Target, the PA14 domain of Porphyromonas gingivalis beta-hexosaminidase: APKPGLTIRTAYGDLYDVPDLQQVASWEVGTVSSLEEIMHGKEKITSPEVLERRVVEATGYVLIPEDGVYEFSTENNEFWIDNVKLIDNVGEVKKFSRRNSSRALQKGYHPIKTIWVGAIQGGWPTYWNYSRVMIRLKGEEK

Starting minibinder, 90 residues: GIDYKKILSDFPFDEREIELAAEYLRLREEYIEKGGKSQELFKQILEAFDAFMEHREKRLEKEYAAEGFSSLGKFSEDAPLTVEDYLANN

Computed backbone of the complex, before any changes:
């Protein structure tokens, strides 16, 4: 049976950018109720001398409460809505760079996906990633 | 030694975050030098990590709020994040 929340899949490796996801040999699959559950700053550090990195893909649907033009903002490597890559931070030189993008959306459920690469423990703070996708209603489309 | 603050100044951190990250890095260096077994240093490393992340999370939260953004989870108090969760409640 389907579970509530976002479906996540995670792969580990010496990753500094989003890899070719079709070449990933195995995934750990799970579900979270929100992106905050898998943000680096909320995970327990057990081995601060060890740098572990991962790519995480989170998928689900978001309910848009009314027609309008919406703006999204994220530091994640990718954000997709309606199967269109709306935000692409792949290859950014500095981590924590925000990018914003807008899209007219109709009321109802929309499929979303976000992808990020980051450390899960240890290392330098510049490897820590903070998974967050922000949204605001900018206005109505005519 | 390594000038952590100079290196960190190239990243989008404010002054307090640079201080906390540098403290984390100095503590981590000492922890590793002493064999990676000190429970006292490990606790201090976790405290510095938590302080950095808390400060940055609060700063970004304030910045996003001033711009009128909400997180996807909080934006949809009237519009849940997942289809399955919404359908279970309606």
């Amino acid at each position: 049976a389907p579970k509530p929340g976002l479906t996540i899949r995670t792969a580990y490796g010496d990753l500094y950018d989003v890899p070719d996801l079709q070449q990933v040999a195995s995934w750990e699959v799970g579900t979270v109720s929100s992106l905050e559950e898998i943000m680096h700053g909320k995970e327990k550090i057990t081995s601060p001398e060890v740098l572990e990195r991962r790519v995480v893909e989170a998928t689900g649907y978001v309910l848009i409460p009314e027609d309008g033009v919406y703006e999204f903002s994220t530091e994640n490597n990718e954000f997709w809505i309606d199967n269109v890559k709306l935000i692409d931070n792949v290859g950014e030189v500095k981590k924590f760079s925000r990018r914003n993008s807008s899209r007219a959306l109709q009321k109802g459920y929309h499929p979303i996906k976000t992808i990020w690469v980051g450390a899960i423990q240890g290392g330098w703070p510049t490897y820590w990633n903070y998974s967050r996708v922000m949204i605001r209603l900018k206005g109505e489309e005519k | 030694g390594i000038d952590y603050k100079k290196i960190l100044s190239d990243f989008p951190f404010d002054e307090r975050e640079i201080e906390l990250a540098a403290e984390y890095l100095r503590l981590r260096e000492e922890y590793i030098e002493k064999g990676g077994k000190s429970q006292e240093l490990f606790k201090q490393i976790l405290e510095a990590f938590d302080a950095f992340m808390e400060h940055r999370e609060k700063r970004l939260e304030k910045e996003y709020a001033a711009e009128g953004f909400s997180s996807l989870g909080k934006f949809s108090e009237d519009a849940p994040l997942t289809v399955e969760d919404y359908l279970a409640n309606n």

The binder's first three helices gathered around target Trp124, Pro125 and Trp128, reaching Phe96, Ile45 and Pro48 as well. The loop after helix 3 ran along the target strand from Val133 to Arg136. All structures and outcomes here were computed, with no affinity measurements behind them. Each candidate was made from the best design so far, called the parent.

## Candidate 1: F11Y/L72I/T82N/Y86F

Binder Phe11 touched target Thr126, Leu72 target Val133 and Ile135, Thr82 target Gly5 and Leu6, and Tyr86 target Tyr109. In the model, this variant behaved about like the parent and was set aside. Ile72 reached a hydrophobic patch including target Val62 and Phe72, while Tyr11 and Asn82 hydrogen-bonded to the target's backbone, with no clear net benefit.

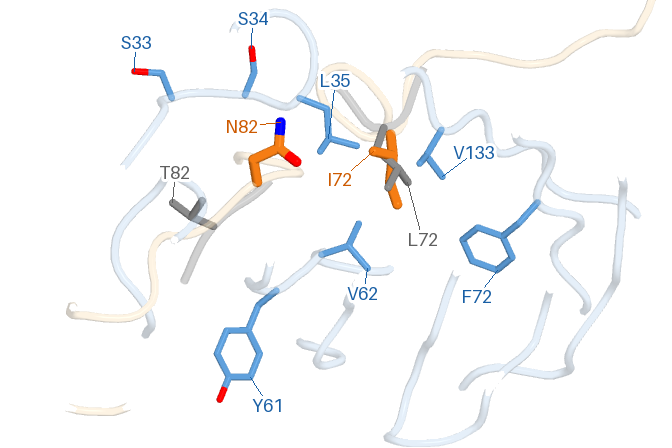
L72I and T82N near target Ser34, Val62 and Val133, with old side chains gray, new ones orange and target residues blue. Here and below, any dashes link polar atoms that lie close in one sampled model; the description keeps to bonds found in a majority of the models.

## Candidate 2: L60K/L72Q/D85E/Y86F

Binder Leu60 lay against target Arg132, Leu72 against the strand and Tyr86 against target Tyr109, while Asp85 grazed target Pro4. The set was predicted to reduce affinity. The binder shifted, with Lys60 pairing with target Glu75 but nearing Arg132, and Gln72 bonding to target Glu36. Charge repulsion or lost hydrophobic packing may have outweighed those bonds.

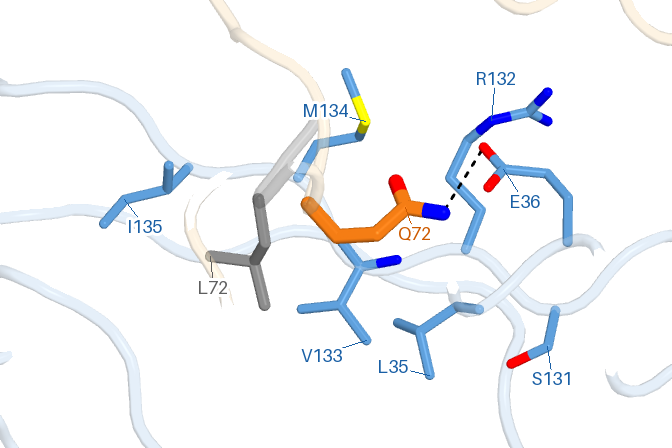
L72Q beside target Leu35, Glu36 and Val133.

## Candidate 3: F49H/L72V

Phe49, in binder helix 3, contacted target His40, Ile45 and Trp128, and Leu72 sat on the strand. With both substitutions included, the binder was expected to outbind the parent, and it took over that role. His49 retained target Ile45 and Trp128, while Val72 reached target Val62 and kept the backbone bond to Val133. Valine's preference for extended backbones may have helped, but neither change was tested alone.

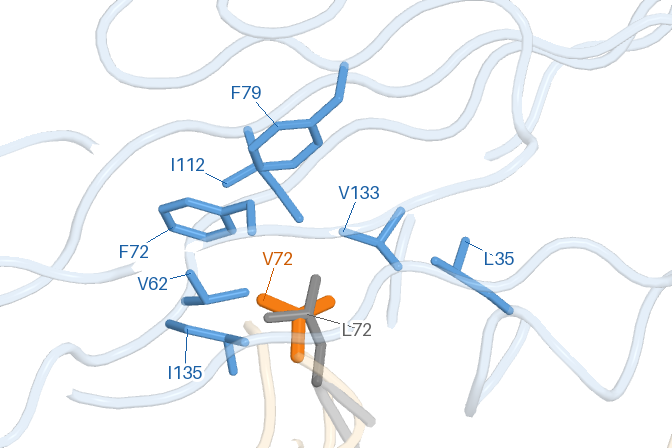
L72V among target Val62, Val133 and Ile135.

## Candidate 4: H49F/V72I

Binder His49 rested on target Ile45 and Trp128, and Val72 on target Val62 and Val133. Next to the parent, this variant was predicted to bind about equally well, and it was not kept. Phe49 had the same partners, and Ile72 added target Phe72, Phe79, Ile112 and Ile135. Either branched hydrophobic residue apparently suited that patch.

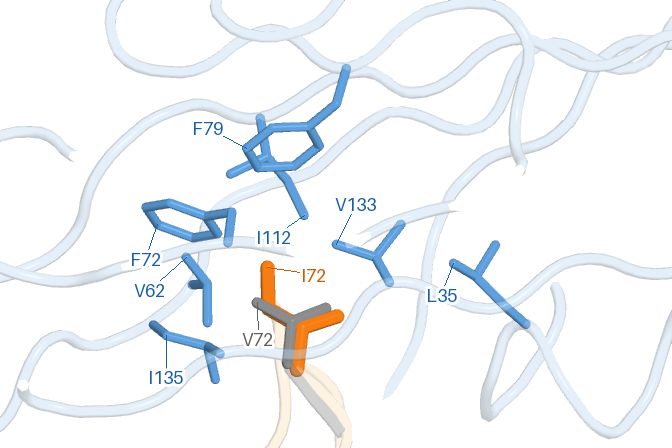
V72I facing target Val62, Phe72, Phe79 and Ile112.

## Candidate 5: S71E/F75I

In the binder's long loop, Ser71 only brushed the strand and target Glu36, while Phe75 lay on target Pro65, Tyr70 and Ile135. The computed verdict was an improved binder, which became the parent. Binder Glu71 formed a salt bridge with target Arg132 and leaned on Met134, and Ile75 contacted target Val62 and Ile135. The charge pair may have helped despite nearby target Glu36, as may the repacking.

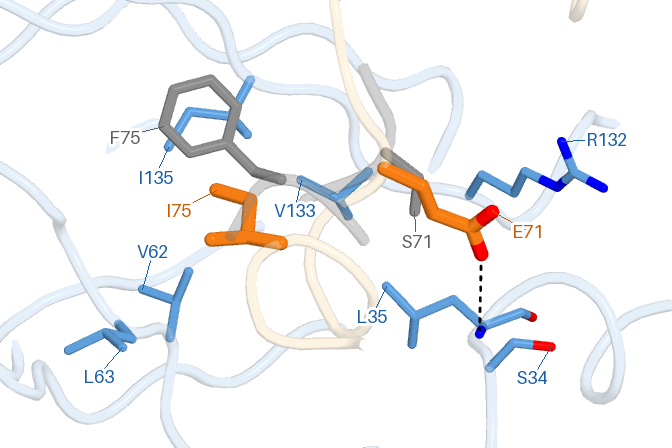
S71E and F75I near target Arg132, Val62 and Ile135.

## Candidate 6: L46F/E67D

In helix 3, binder Leu46 touched target Ile45, and Glu67 formed a salt bridge with target Arg98. With these substitutions, the modelled association seemed to deteriorate. Phe46 still met target Ile45, but Asp67 paired with target Lys142 instead. Aspartate, one carbon shorter, probably could not reach the original partner.

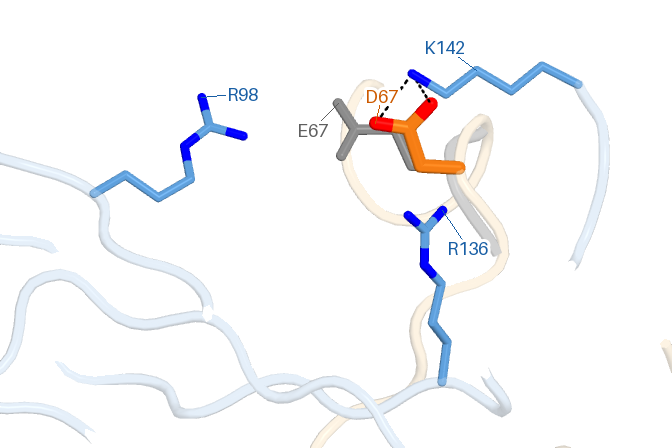
E67D with target Arg98, Arg136 and Lys142.

## Candidate 7: E77G/D85E

Neither binder Glu77, in the loop, nor Asp85, in helix 4, had a lasting target contact. The variant behaved as the parent's equivalent in the prediction, so the parent stayed. Gly77 remained free and Glu85 touched target Pro2, apparently too peripheral a contact to matter.

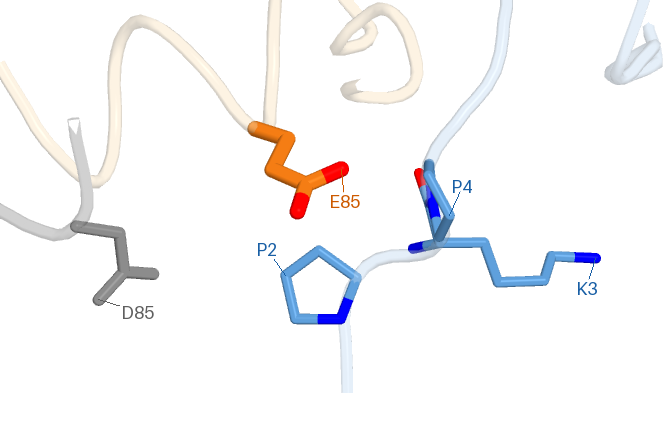
D85E near target Pro2, Lys3 and Pro4.

## Candidate 8: I7L/K43E/D85E/L87E

Binder Ile7, in helix 1, sat on target Trp124, while Lys43, Asp85 and Leu87 had no consistent partners. The set was predicted to enhance affinity slightly and was carried forward. Leu7 stayed on the same tryptophan and none of the glutamates engaged the target, so their contacts did not explain the gain.

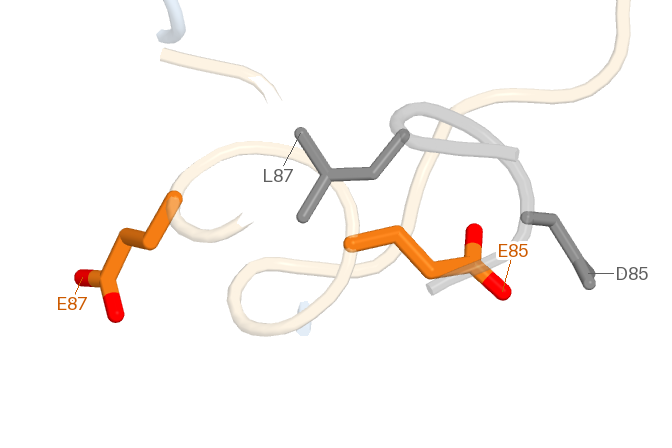
D85E and L87E, with no target residue close enough to draw.

## Candidate 9: P12N/Y86F

Binder Pro12 lay against target Phe96, and Tyr86 against target Tyr109. With this pair included, the binder was expected to track the parent closely, and neither substitution was retained. Asn12 only skimmed target Phe96, while Phe86 touched target Tyr61 as well as Tyr109. A small loss and gain may have cancelled.

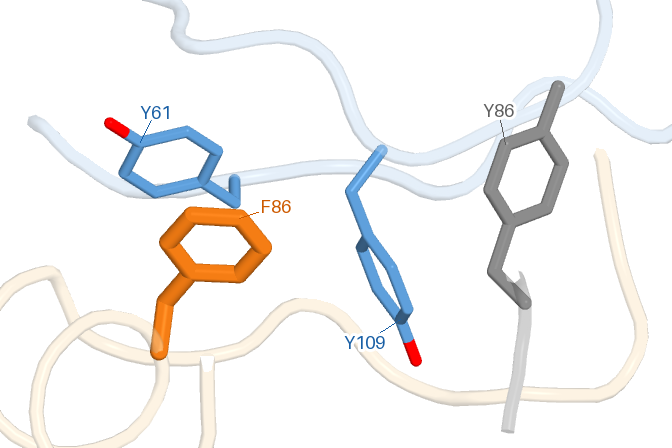
Y86F beside target Tyr61 and Tyr109.

## Candidate 10: P12Q/P80T

Of these two binder loop prolines, Pro12 contacted target Phe96 and Pro80 hardly reached target Pro4. The variant was computed to bind about as well as the parent, which remained. Gln12 made little contact, whereas Thr80 bonded to the backbone of target Gly5. Losing the salt bridge from binder Glu71 to target Arg132 may have offset that.

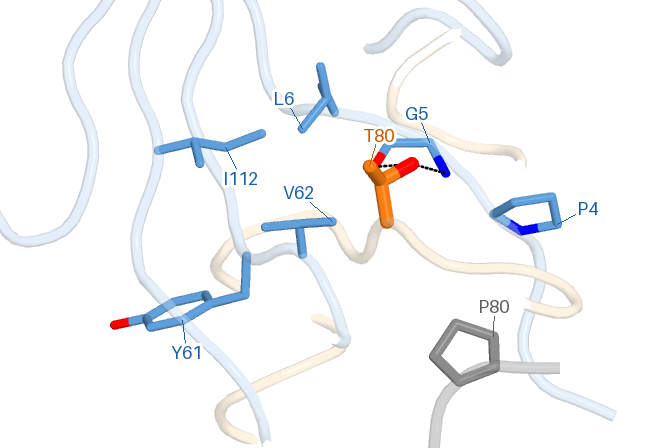
P80T near target Gly5, Leu6 and Val62.

## Candidate 11: K6E/L7I

In helix 1, binder Lys6 had no regular partner and Leu7 touched target Trp124. The predicted verdict was an equivalent binder, leaving the parent in place. Glu6 stayed unengaged and Ile7 kept the tryptophan contact, suggesting that either isomer served there.

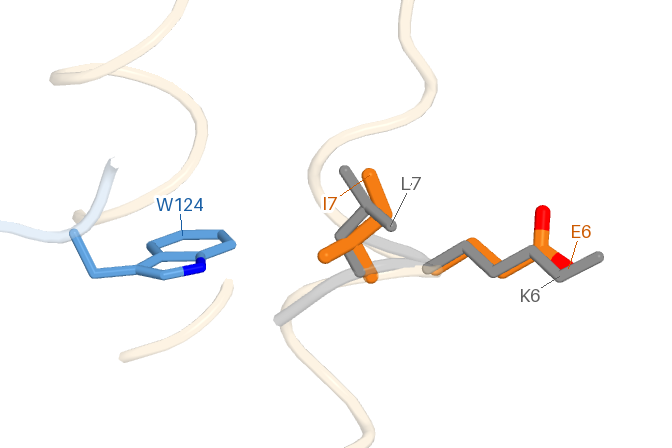
L7I and K6E with target Trp124.

## Candidate 12: M53E/T82M

Binder Met53, in helix 3, nestled against target Met39 and Trp128, while Thr82 no longer held a contact. With these changes, the modelled association deteriorated sharply. The binder moved, Glu53 bonded to the backbone of target Asn129, and Met82 settled on the target's N-terminus. Placing a charge among hydrophobic side chains was a plausible cost, though it was not isolated.

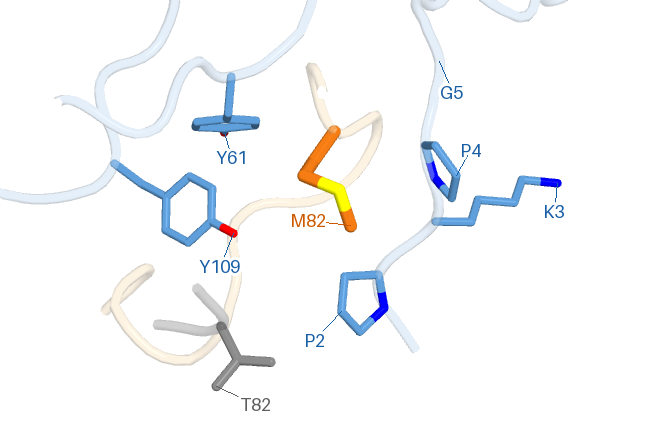
T82M near target Pro2, Pro4, Tyr61 and Tyr109.

## Candidate 13: E67D/F69W

Binder Glu67 paired with target Arg98, and Phe69 covered target Glu71, Ser73 and Met134 through Arg136. This variant behaved as a compromised binder in the model. Trp69 covered much the same surface, but Asp67 again lacked the bridge to target Arg98. That shared loss made the shorter acid a suspect without clearing the larger ring.

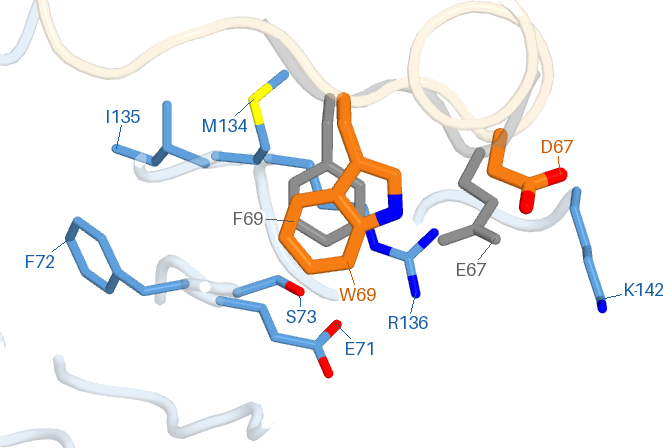
F69W and E67D near target Ser73, Met134, Arg136 and Lys142.

## Candidate 14: A21L/F42K/F69H/S70V

Binder Ala21 touched target Trp128, and Phe42 target Ile45, Ser47 and Pro48. Binder Phe69 covered the strand, where Ser70 made a backbone bond to target Ile135. Together, the substitutions were predicted to reduce affinity. Leu21 and Val70 preserved their contacts, Lys42 bonded to target Ser47 but left Ile45, and His69 bonded to target Glu71. The polar bonds probably failed to repay the loss of two hydrophobic rings.

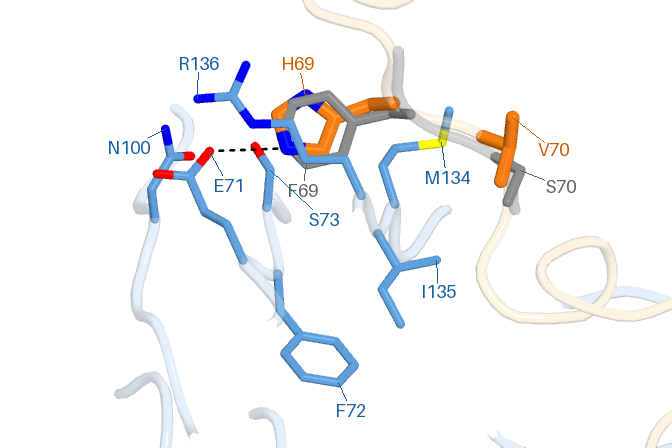
F69H and S70V beside target Glu71, Met134 and Ile135.

## Candidate 15: I32R/M53W

Binder Ile32, in helix 2, lacked a stable contact, and Met53 lay on target Met39 and Trp128. With both replaced, the binder was expected to fall far short of the parent. Arg32 paired with target Glu49 and Trp53 added target Ile120 and Tyr130, but the binder shifted and its Phe11 left target Phe96 and Trp124. The bulky indole may have pried the interface out of position.

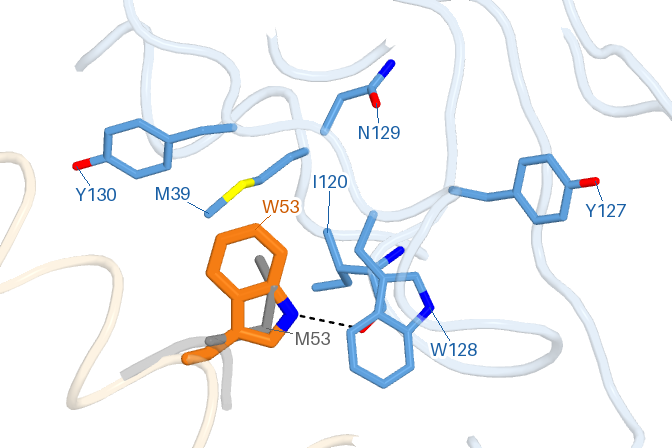
M53W among target Met39, Ile120, Trp128 and Tyr130.

## Candidate 16: D50Q/I75R

Binder Asp50, in helix 3, was unengaged, and Ile75 by now only grazed target Leu63. Next to the parent, the variant bound about equally well in the prediction and was not adopted. Gln50 found no partner, while Arg75 reached target Pro2 through Pro4, suggesting that this part of the loop could adapt.

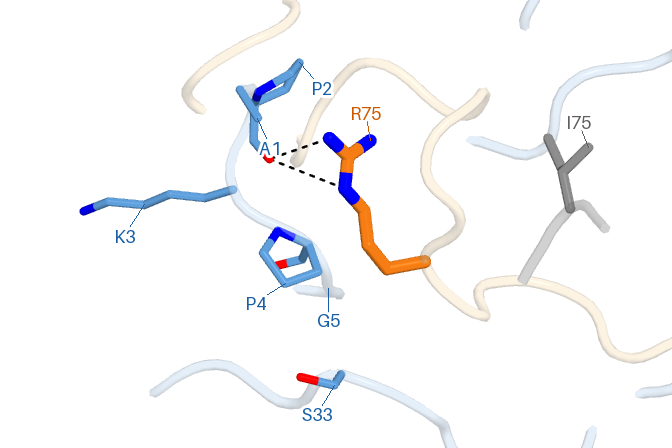
I75R near target Pro2, Lys3, Pro4 and Ser33.

## Candidate 17: Y24A/S70Y

Binder Tyr24, in helix 2, hydrogen-bonded to target Tyr127 and pressed against it and Trp128. Ser70 paired with the backbone of target Ile135. The computed verdict was an impaired binder. Tyr70 kept the backbone bond, but Ala24 merely brushed target Trp124, the binder moved, and its Ala21 and Leu25 lost target Trp128. Removing the ring likely unseated helix 2.

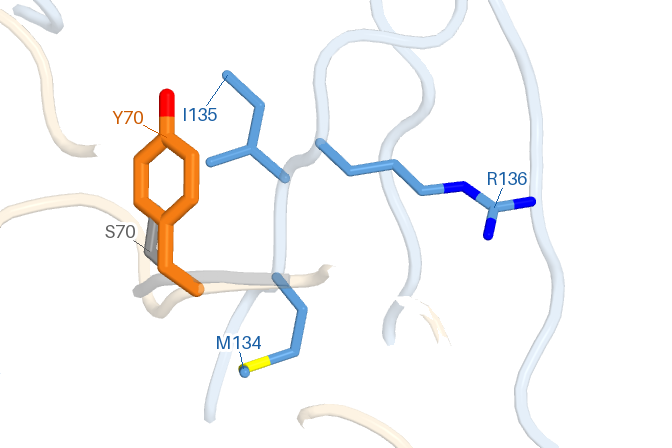
S70Y alongside target Met134, Ile135 and Arg136.

## The resulting design

Candidate 8 was the overall best. It carried I7L/K43E/F49H/S71E/L72V/F75I/D85E/L87E and was predicted to bind far better than the start, with a confidently modelled interface.

Final sequence: GIDYKKLLSDFPFDEREIELAAEYLRLREEYIEKGGKSQELFEQILEAHDAFMEHREKRLEKEYAAEGFSEVGKISEDAPLTVEEYEANN

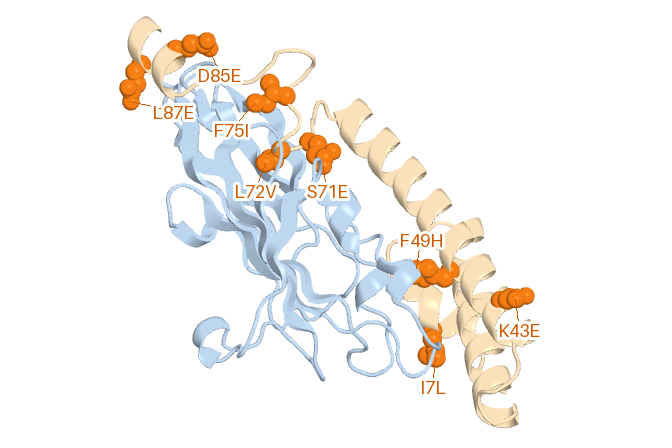
The final complex, with the target pale blue, the binder pale orange and substituted side chains as orange spheres.

The predictions favored hydrophobic cover for the target's aromatic loops: leucine or isoleucine at binder position 7 for target Trp124, Phe11 and Phe13 for target Phe96, and Tyr24 and a flexible Met53 for target Trp128. Binder position 49 accepted histidine or phenylalanine, and Phe42 covered target Ile45 and Pro48.

Along the target strand, they favored backbone pairing from binder positions 70 and 72, phenylalanine at 69, and valine or isoleucine at 72. Glutamates at binder positions 67 and 71 matched target Arg98 and Arg132.

Because substitutions came in groups, the cautions were inferences. The models argued against a charged or bulky residue at binder position 53, a shorter acid at 67, removing the ring at 24, and polar replacements at 42, 69 or 72. Extra contacts with the target's N-terminus brought no clear predicted gain, so preserving the hydrophobic contacts and salt bridges came first.